Researcher: The target is an Fe-S metabolism associated domain-containing protein: MGGMTDQPAPMPVLADLQEEYEFLDADDRYRLLIDLGRGLEDMPDALKTDTTLVRGCSAAVWVYPTVLDDGRLHFLADSNAAITKGIIALVLLTVQDRAPAEIGATDIEGALAPFDLKNQLSSNRTQGIPNMIALIRETAARYA

The starting nanobody, numbered sequentially, is: EVQLVESGGGLVQAGGSLRLSCVASGIIDGYRLMAWYRQPPGNERDWVATIGSTRTYYADSVKGRFTVSRDNAKNTLYLQMNSLEPEDTATYYCWDKRSNIWGQGTLVTVSS

Modeller: All structures and binding effects here are computed, not measured.

Researcher: The first design carries S53Y, Y57K and K97V. In CDR2, S53 and Y57 hydrogen-bond to target E20, while K97 in CDR3 forms a salt bridge with target E22. Should these replacements go into affinity maturation?

Modeller: No; they are predicted to undermine binding. No reliable pose emerges. Losing polar partners for two glutamates could explain it, but the three effects can't be separated.

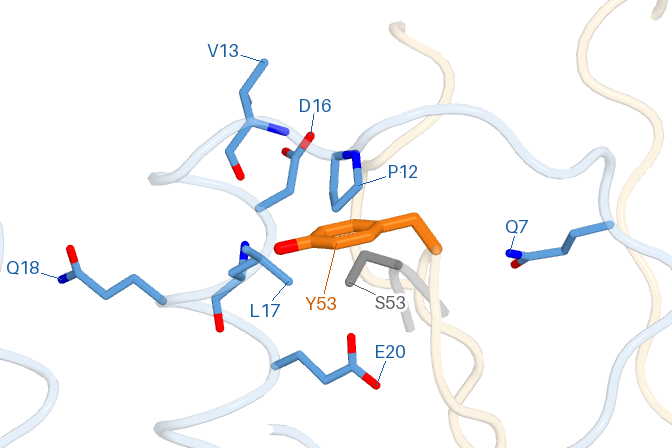
S53Y overlaid on the earlier pose near target D16, L17 and E20, with the old side chain gray, the new one orange and target residues blue. Here and below, any dashes link polar atoms that lie close in one sampled model; some don't hold up in repeat predictions, and the text doesn't count them.

Researcher: Next come L33F, T54S and R55K. L33 in CDR1 rests against target E19, E20 and F23. T54 makes a backbone hydrogen bond to target E20, and R55 lies on target L32 and pairs with D35. Does this retain, exceed or fall short of the starting binding?

Modeller: It falls far short in the prediction, with no dependable placement. The replacements look conservative, but phenylalanine may crowd the space beside target F23, and lysine offers fewer hydrogen bonds than arginine.

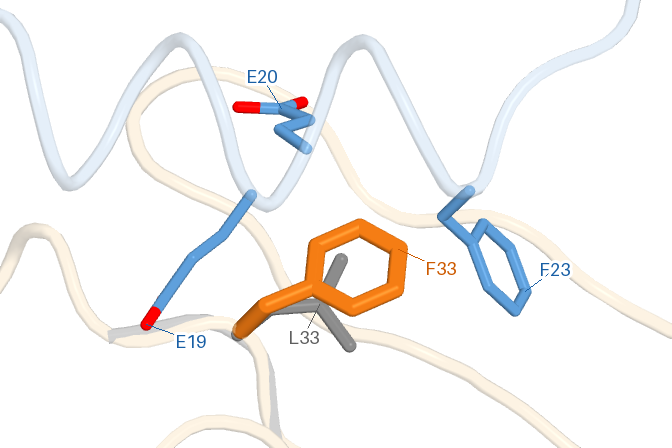
L33F overlaid on the earlier pose beside target E19, E20 and F23.

Researcher: Take R32N with S53A. Binder R32 only grazes target D16 and E19, while S53 hydrogen-bonds to target E20. If built, would this beat the current lead?

Modeller: Probably not; it is predicted to be much weaker, and its pose is uncertain. It removes both a positive charge and a hydroxyl facing an acidic helix, and either might matter.

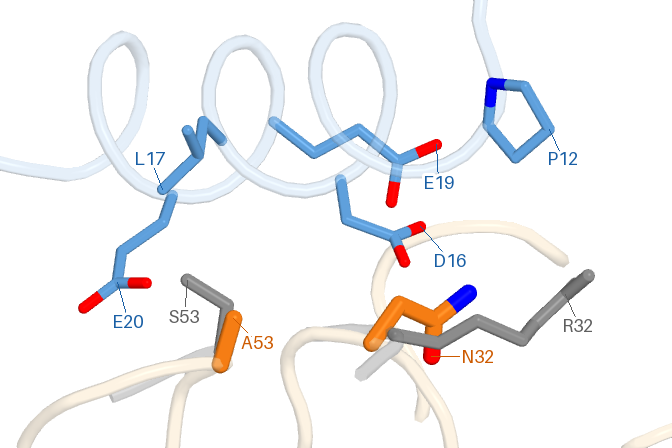
S53A and R32N with target D16, E19 and E20.

Researcher: Now D29N, Y31W and S53R. Binder D29 sits near the like-charged target D16, Y31 covers target P10, M11, P12 and D16, and S53 bonds to target E20. Is binding increased, decreased or unchanged?

Modeller: Essentially unchanged, as modelled. The pose shifts: R53 forms a salt bridge with target D16, N29 has no lasting contact, and W31 keeps only D16. Binder L33 also leaves target E19, and T54 loses its bond to E20. Better charge matching may offset these losses. The starting design stays the lead.

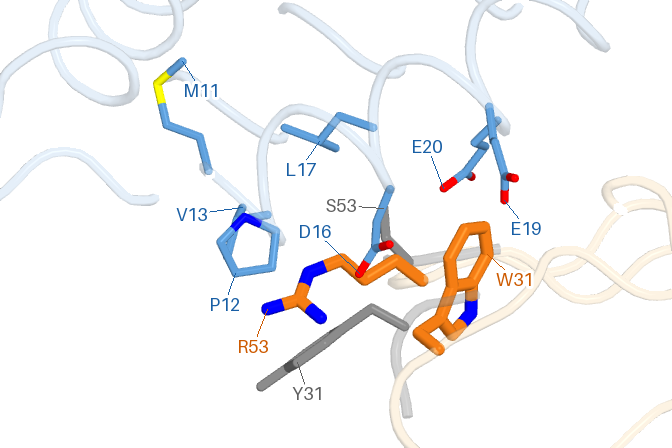
S53R and Y31W with target P12, D16 and E20.

Researcher: What about R32H with T56F? Binder R32 brushes target D16 and E19, and T56 makes no consistent contact. Give me the consequence.

Modeller: Decline, by prediction, with no trustworthy pose. Direct contacts don't explain it, although histidine is mostly neutral and may lose arginine's attraction to the acidic surface.

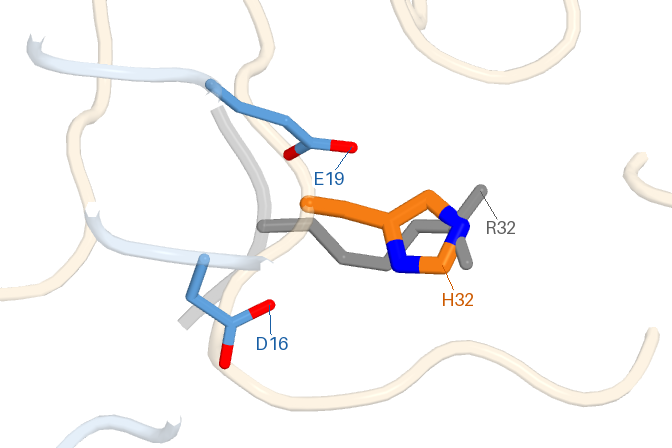
R32H overlaid on the earlier pose near target D16 and E19.

Researcher: What happens with Y31N, R32D and T50L? Binder Y31 lies across target P10 to P12 and D16, R32 skims D16 and E19, and T50 touches target F23.

Modeller: Predicted binding deteriorates, and the binder finds no convincing position. An aspartate near two target carboxylates is plausibly repelled, though the lost ring or the larger residue at 50 could contribute.

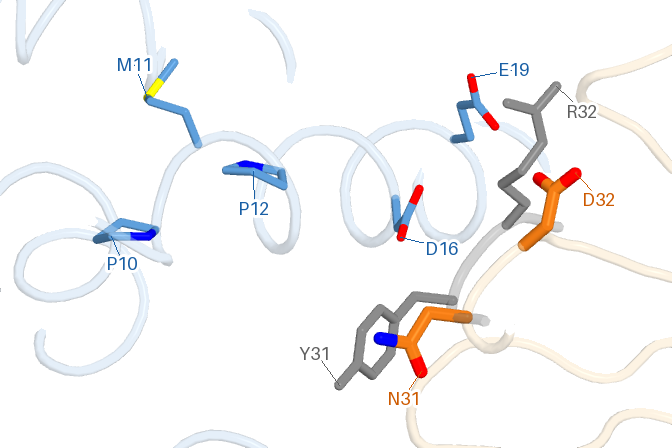
Y31N and R32D with target P10, M11, P12, D16 and E19.

Researcher: R32H returns, now with R98K. Binder R32 is marginal to target D16 and E19, whereas R98 in CDR3 forms salt bridges with both. Are these worth taking into maturation?

Modeller: No; they are expected to weaken binding, and the pose is unresolved. Lysine may span two carboxylates less well than arginine's broad guanidinium, but R32H could equally be responsible.

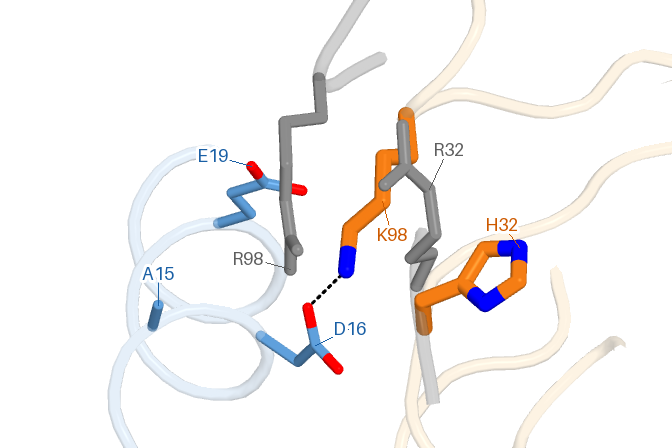
R98K and R32H with target D16 and E19.

Researcher: Consider Y31F, T54L and R55L. Binder Y31 covers target P10 to P12 and D16, T54 has its backbone bond to target E20, and R55 meets target L32 and D35. How does predicted binding compare with the current lead?

Modeller: It exceeds it, and this becomes the lead. L54 lies against target L32, D35 and L36, and L55 against target R31, L32 and D35, both with backbone bonds to E20. Burying the target's leucines may outweigh the lost D35 salt bridge, though no replacement is isolated. F31 only brushes target D16, W47 leaves target F23, and K97 trades target E22 for E19.

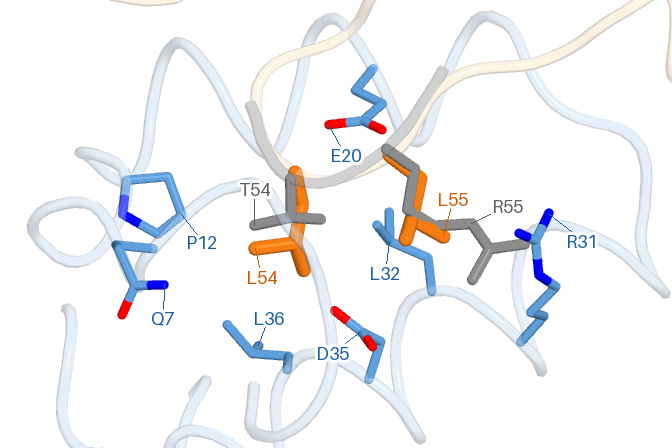
T54L and R55L with target E20, R31, L32, D35 and L36.

Researcher: On that lead, take G52D, L55I and R98Q. G52 lightly touches target E20, L55 sits on target R31, L32 and D35, and R98 bridges target D16 and E19. Would this bind better?

Modeller: Probably not; the prediction is far worse, without a credible pose. Adding an acid beside target E20 while removing a positive charge likely worsens the electrostatics. Isoleucine's share is unclear.

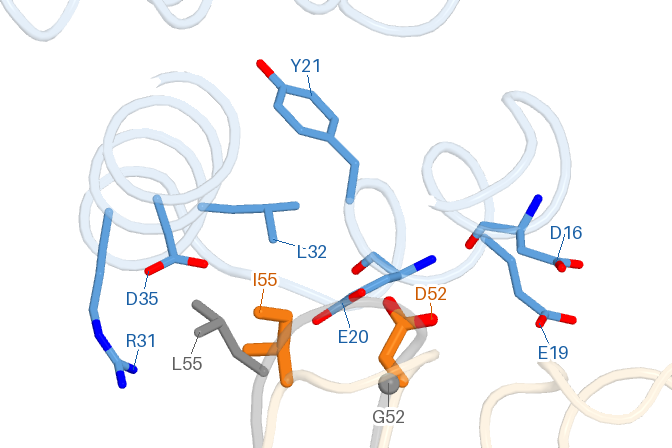
L55I and G52D overlaid on the earlier pose near target E20, R31, L32 and D35.

Researcher: How would you classify D29N with Y57T? Binder D29 just reaches target D16. Y57 hydrogen-bonds to target E20 and rests on L24 and D28.

Modeller: Predicted binding is increased, so both replacements carry forward. N29 still skims target D16, and T57 only grazes target L24, D28 and R31. However, binder F31 and S53 gain target P12 and L54 gains L17, while S53 leaves D16. Removing a negative charge or letting the loops resettle may help, but neither replacement can claim the credit.

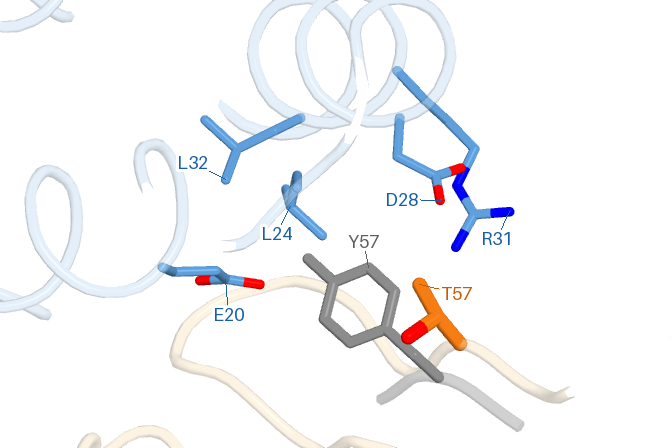
Y57T with target E20, L24, D28 and R31.

Researcher: Next are L54Y and L55G. L54 nestles among target L17, L32 and L36, and L55 contacts target D28, R31, L32 and D35. What is the consequence, briefly?

Modeller: A steep predicted decline, with no settled pose. Glycine removes a packing side chain and loosens the loop, while a rigid ring may fit poorly among the target's leucines.

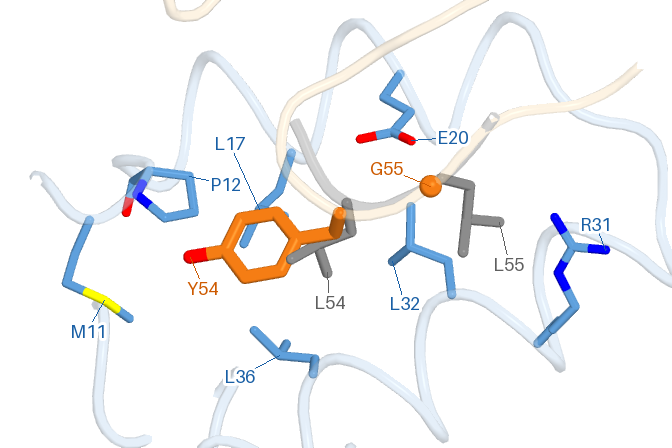
L54Y and L55G overlaid on the earlier pose near target L17, L32 and L36.

Researcher: What happens with G52A, L54F and R98F? G52 is at the edge of target E20, L54 meets those three target leucines, and R98 pairs with target D16 and E19.

Modeller: Modelled binding deteriorates sharply, and no placement is reliable. Phenylalanine at 98 cannot form salt bridges. Both designs with a ring at 54 also fare badly, though each carries other replacements.

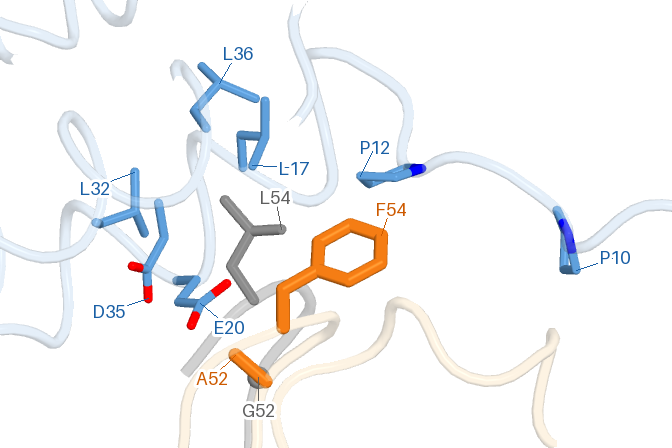
L54F and G52A overlaid on the earlier pose near target L17, E20, L32 and L36.

Researcher: Should N29Q, F31P and L55R go into maturation? Binder N29 grazes target D16, F31 covers target P10 to P12 and D16, and L55 lies along target D28, R31, L32 and D35.

Modeller: No; they seem to reduce predicted binding. R55 regains the salt bridge with target D35 but sits near the positive target R31, which may cancel the benefit. P31 keeps only target D16, and Q29 has no stable contact. Binder S53 and L54 also lose target P12 and L17, respectively.

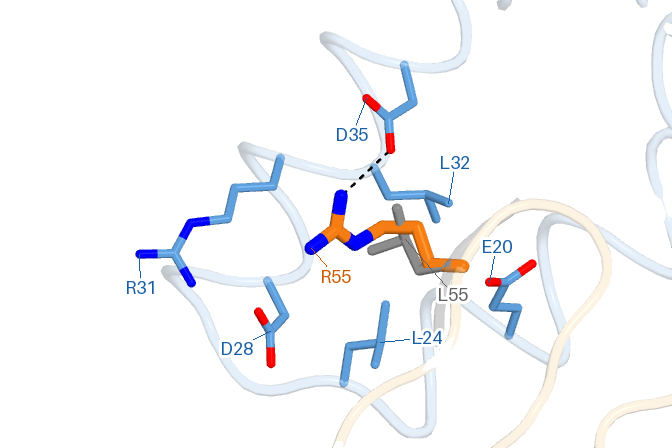
L55R with target D28, R31, L32 and D35.

Researcher: Now R32Y, L55Y and K97V. Binder R32 brushes target E19, L55 occupies the patch around target L32, and K97 lies against target E19 and F23. Does this match, exceed or trail the current lead?

Modeller: It is predicted to trail by a wide margin, with the pose undetermined. Two positive charges disappear opposite an acidic surface, and tyrosine may be too bulky at 55.

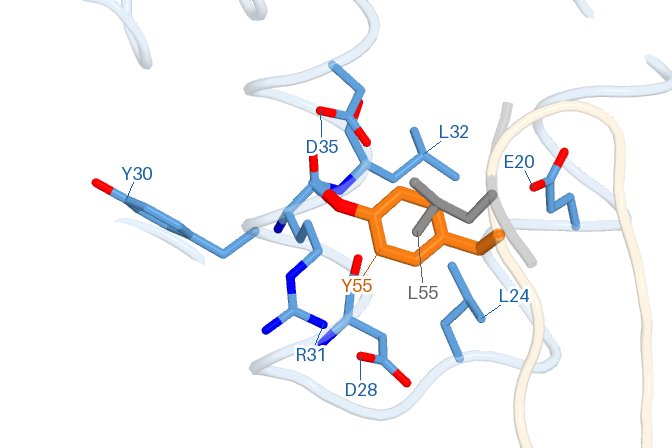
L55Y with target D28, R31, L32 and D35.

Researcher: Suppose we combine S53T, L54R and T57Y. S53 touches target P12 and hydrogen-bonds to E20, L54 sits among target L17, L32 and L36, and T57 skims target L24, D28 and R31. Would this beat the current lead?

Modeller: Most likely, yes, on the prediction, and it takes over as lead. T53 keeps the bonds to target E20 and contacts P12, D16 and L17. R54 leaves the leucines for target P12 and a salt bridge with D35. Y57 recovers its original contacts, and W47 returns to target F23, although F31 loses target P12 and L33 loses E19. Extra packing and polar pairing plausibly act together.

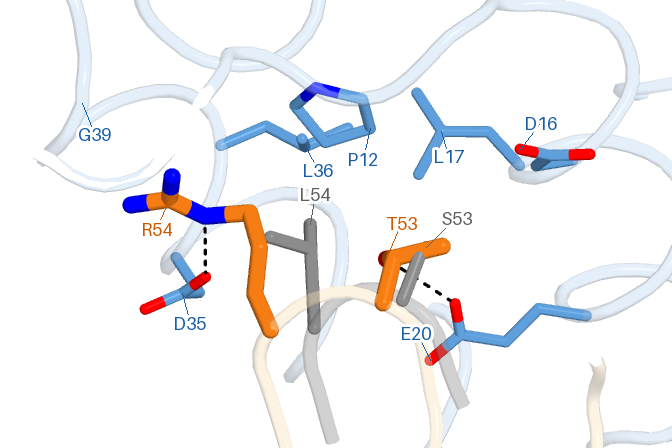
L54R and S53T with target P12, D16, L17, E20 and D35.

Researcher: From there, classify F31N, W95S and R98H. Binder F31 rests on target D16, W95 in CDR3 on target F23, and R98 bridges target D16 and E19.

Modeller: Computed binding is greatly decreased. N31 only grazes target D16, S95 loses F23, and H98 merely brushes E19. K97 also leaves target E19. A new hydrogen bond from N29 to target D16 apparently cannot repay the lost aromatic packing and salt bridges.

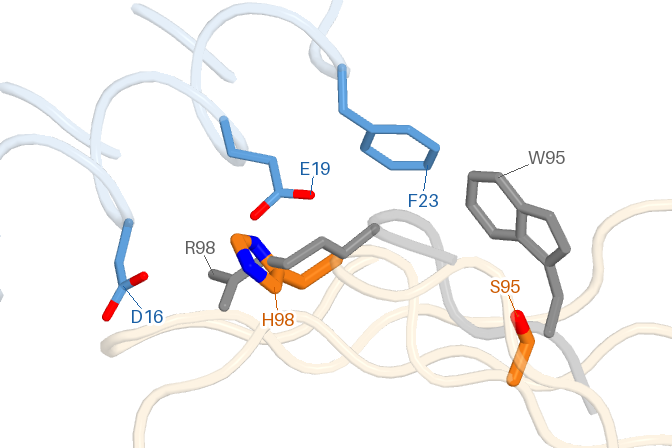
R98H and W95S with target D16, E19 and F23.

Researcher: And L33I, T50S and R98K? L33 contacts target E20 and F23, T50 touches F23, and R98 pairs with target D16 and E19.

Modeller: Decline, as predicted. I33 swaps target F23 for E19, S50 scarcely reaches F23, and K98 loses both salt bridges, although K97 gains one with target E19. This suggests that shape matters here, beyond charge or hydrophobicity alone.

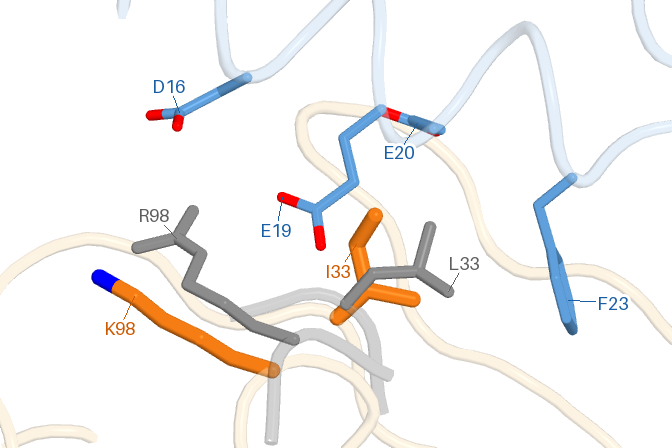
L33I and R98K with target D16, E19, E20 and F23.

Researcher: Which design is best overall, and what does this target want?

Modeller: The best carries D29N, Y31F, S53T, T54R and R55L, with Y57 restored. It has a confident modelled interface and is predicted to bind far better than the start: EVQLVESGGGLVQAGGSLRLSCVASGIINGFRLMAWYRQPPGNERDWVATIGTRLTYYADSVKGRFTVSRDNAKNTLYLQMNSLEPEDTATYYCWDKRSNIWGQGTLVTVSS

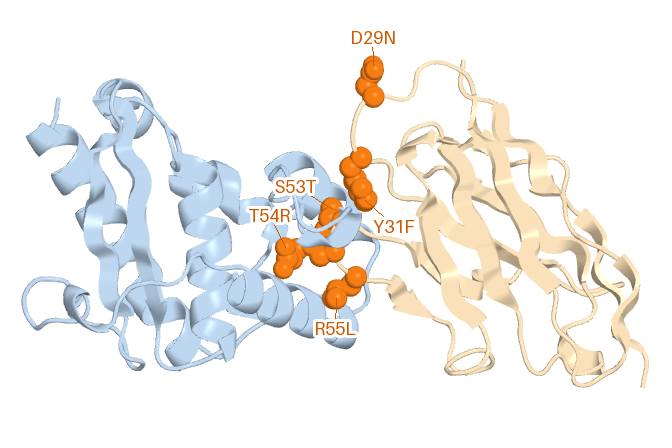
The final complex, with the target pale blue, the binder pale orange and side chains that differ from the start as orange spheres.

Modeller: The predictions favor positive and hydrogen-bonding groups facing the target's acids. Binder R98 bridges target D16 and E19, T53 and Y57 bond to target E20, and R54 pairs with target D35. Leucine also suits 54, by packing instead, and threonine is tolerated at 57.

They also favor close packing around target F23, from binder L33, W47, T50, W95 and K97, and a leucine at 55 against target R31 and L32.

They disfavor added acids near target D16, E19 and E20, rings at binder 54 or 55, and trimming the side chains around target F23. Every design replacing binder R32 or R98 is predicted to bind worse. Because replacements always come in groups, these preferences remain inferences.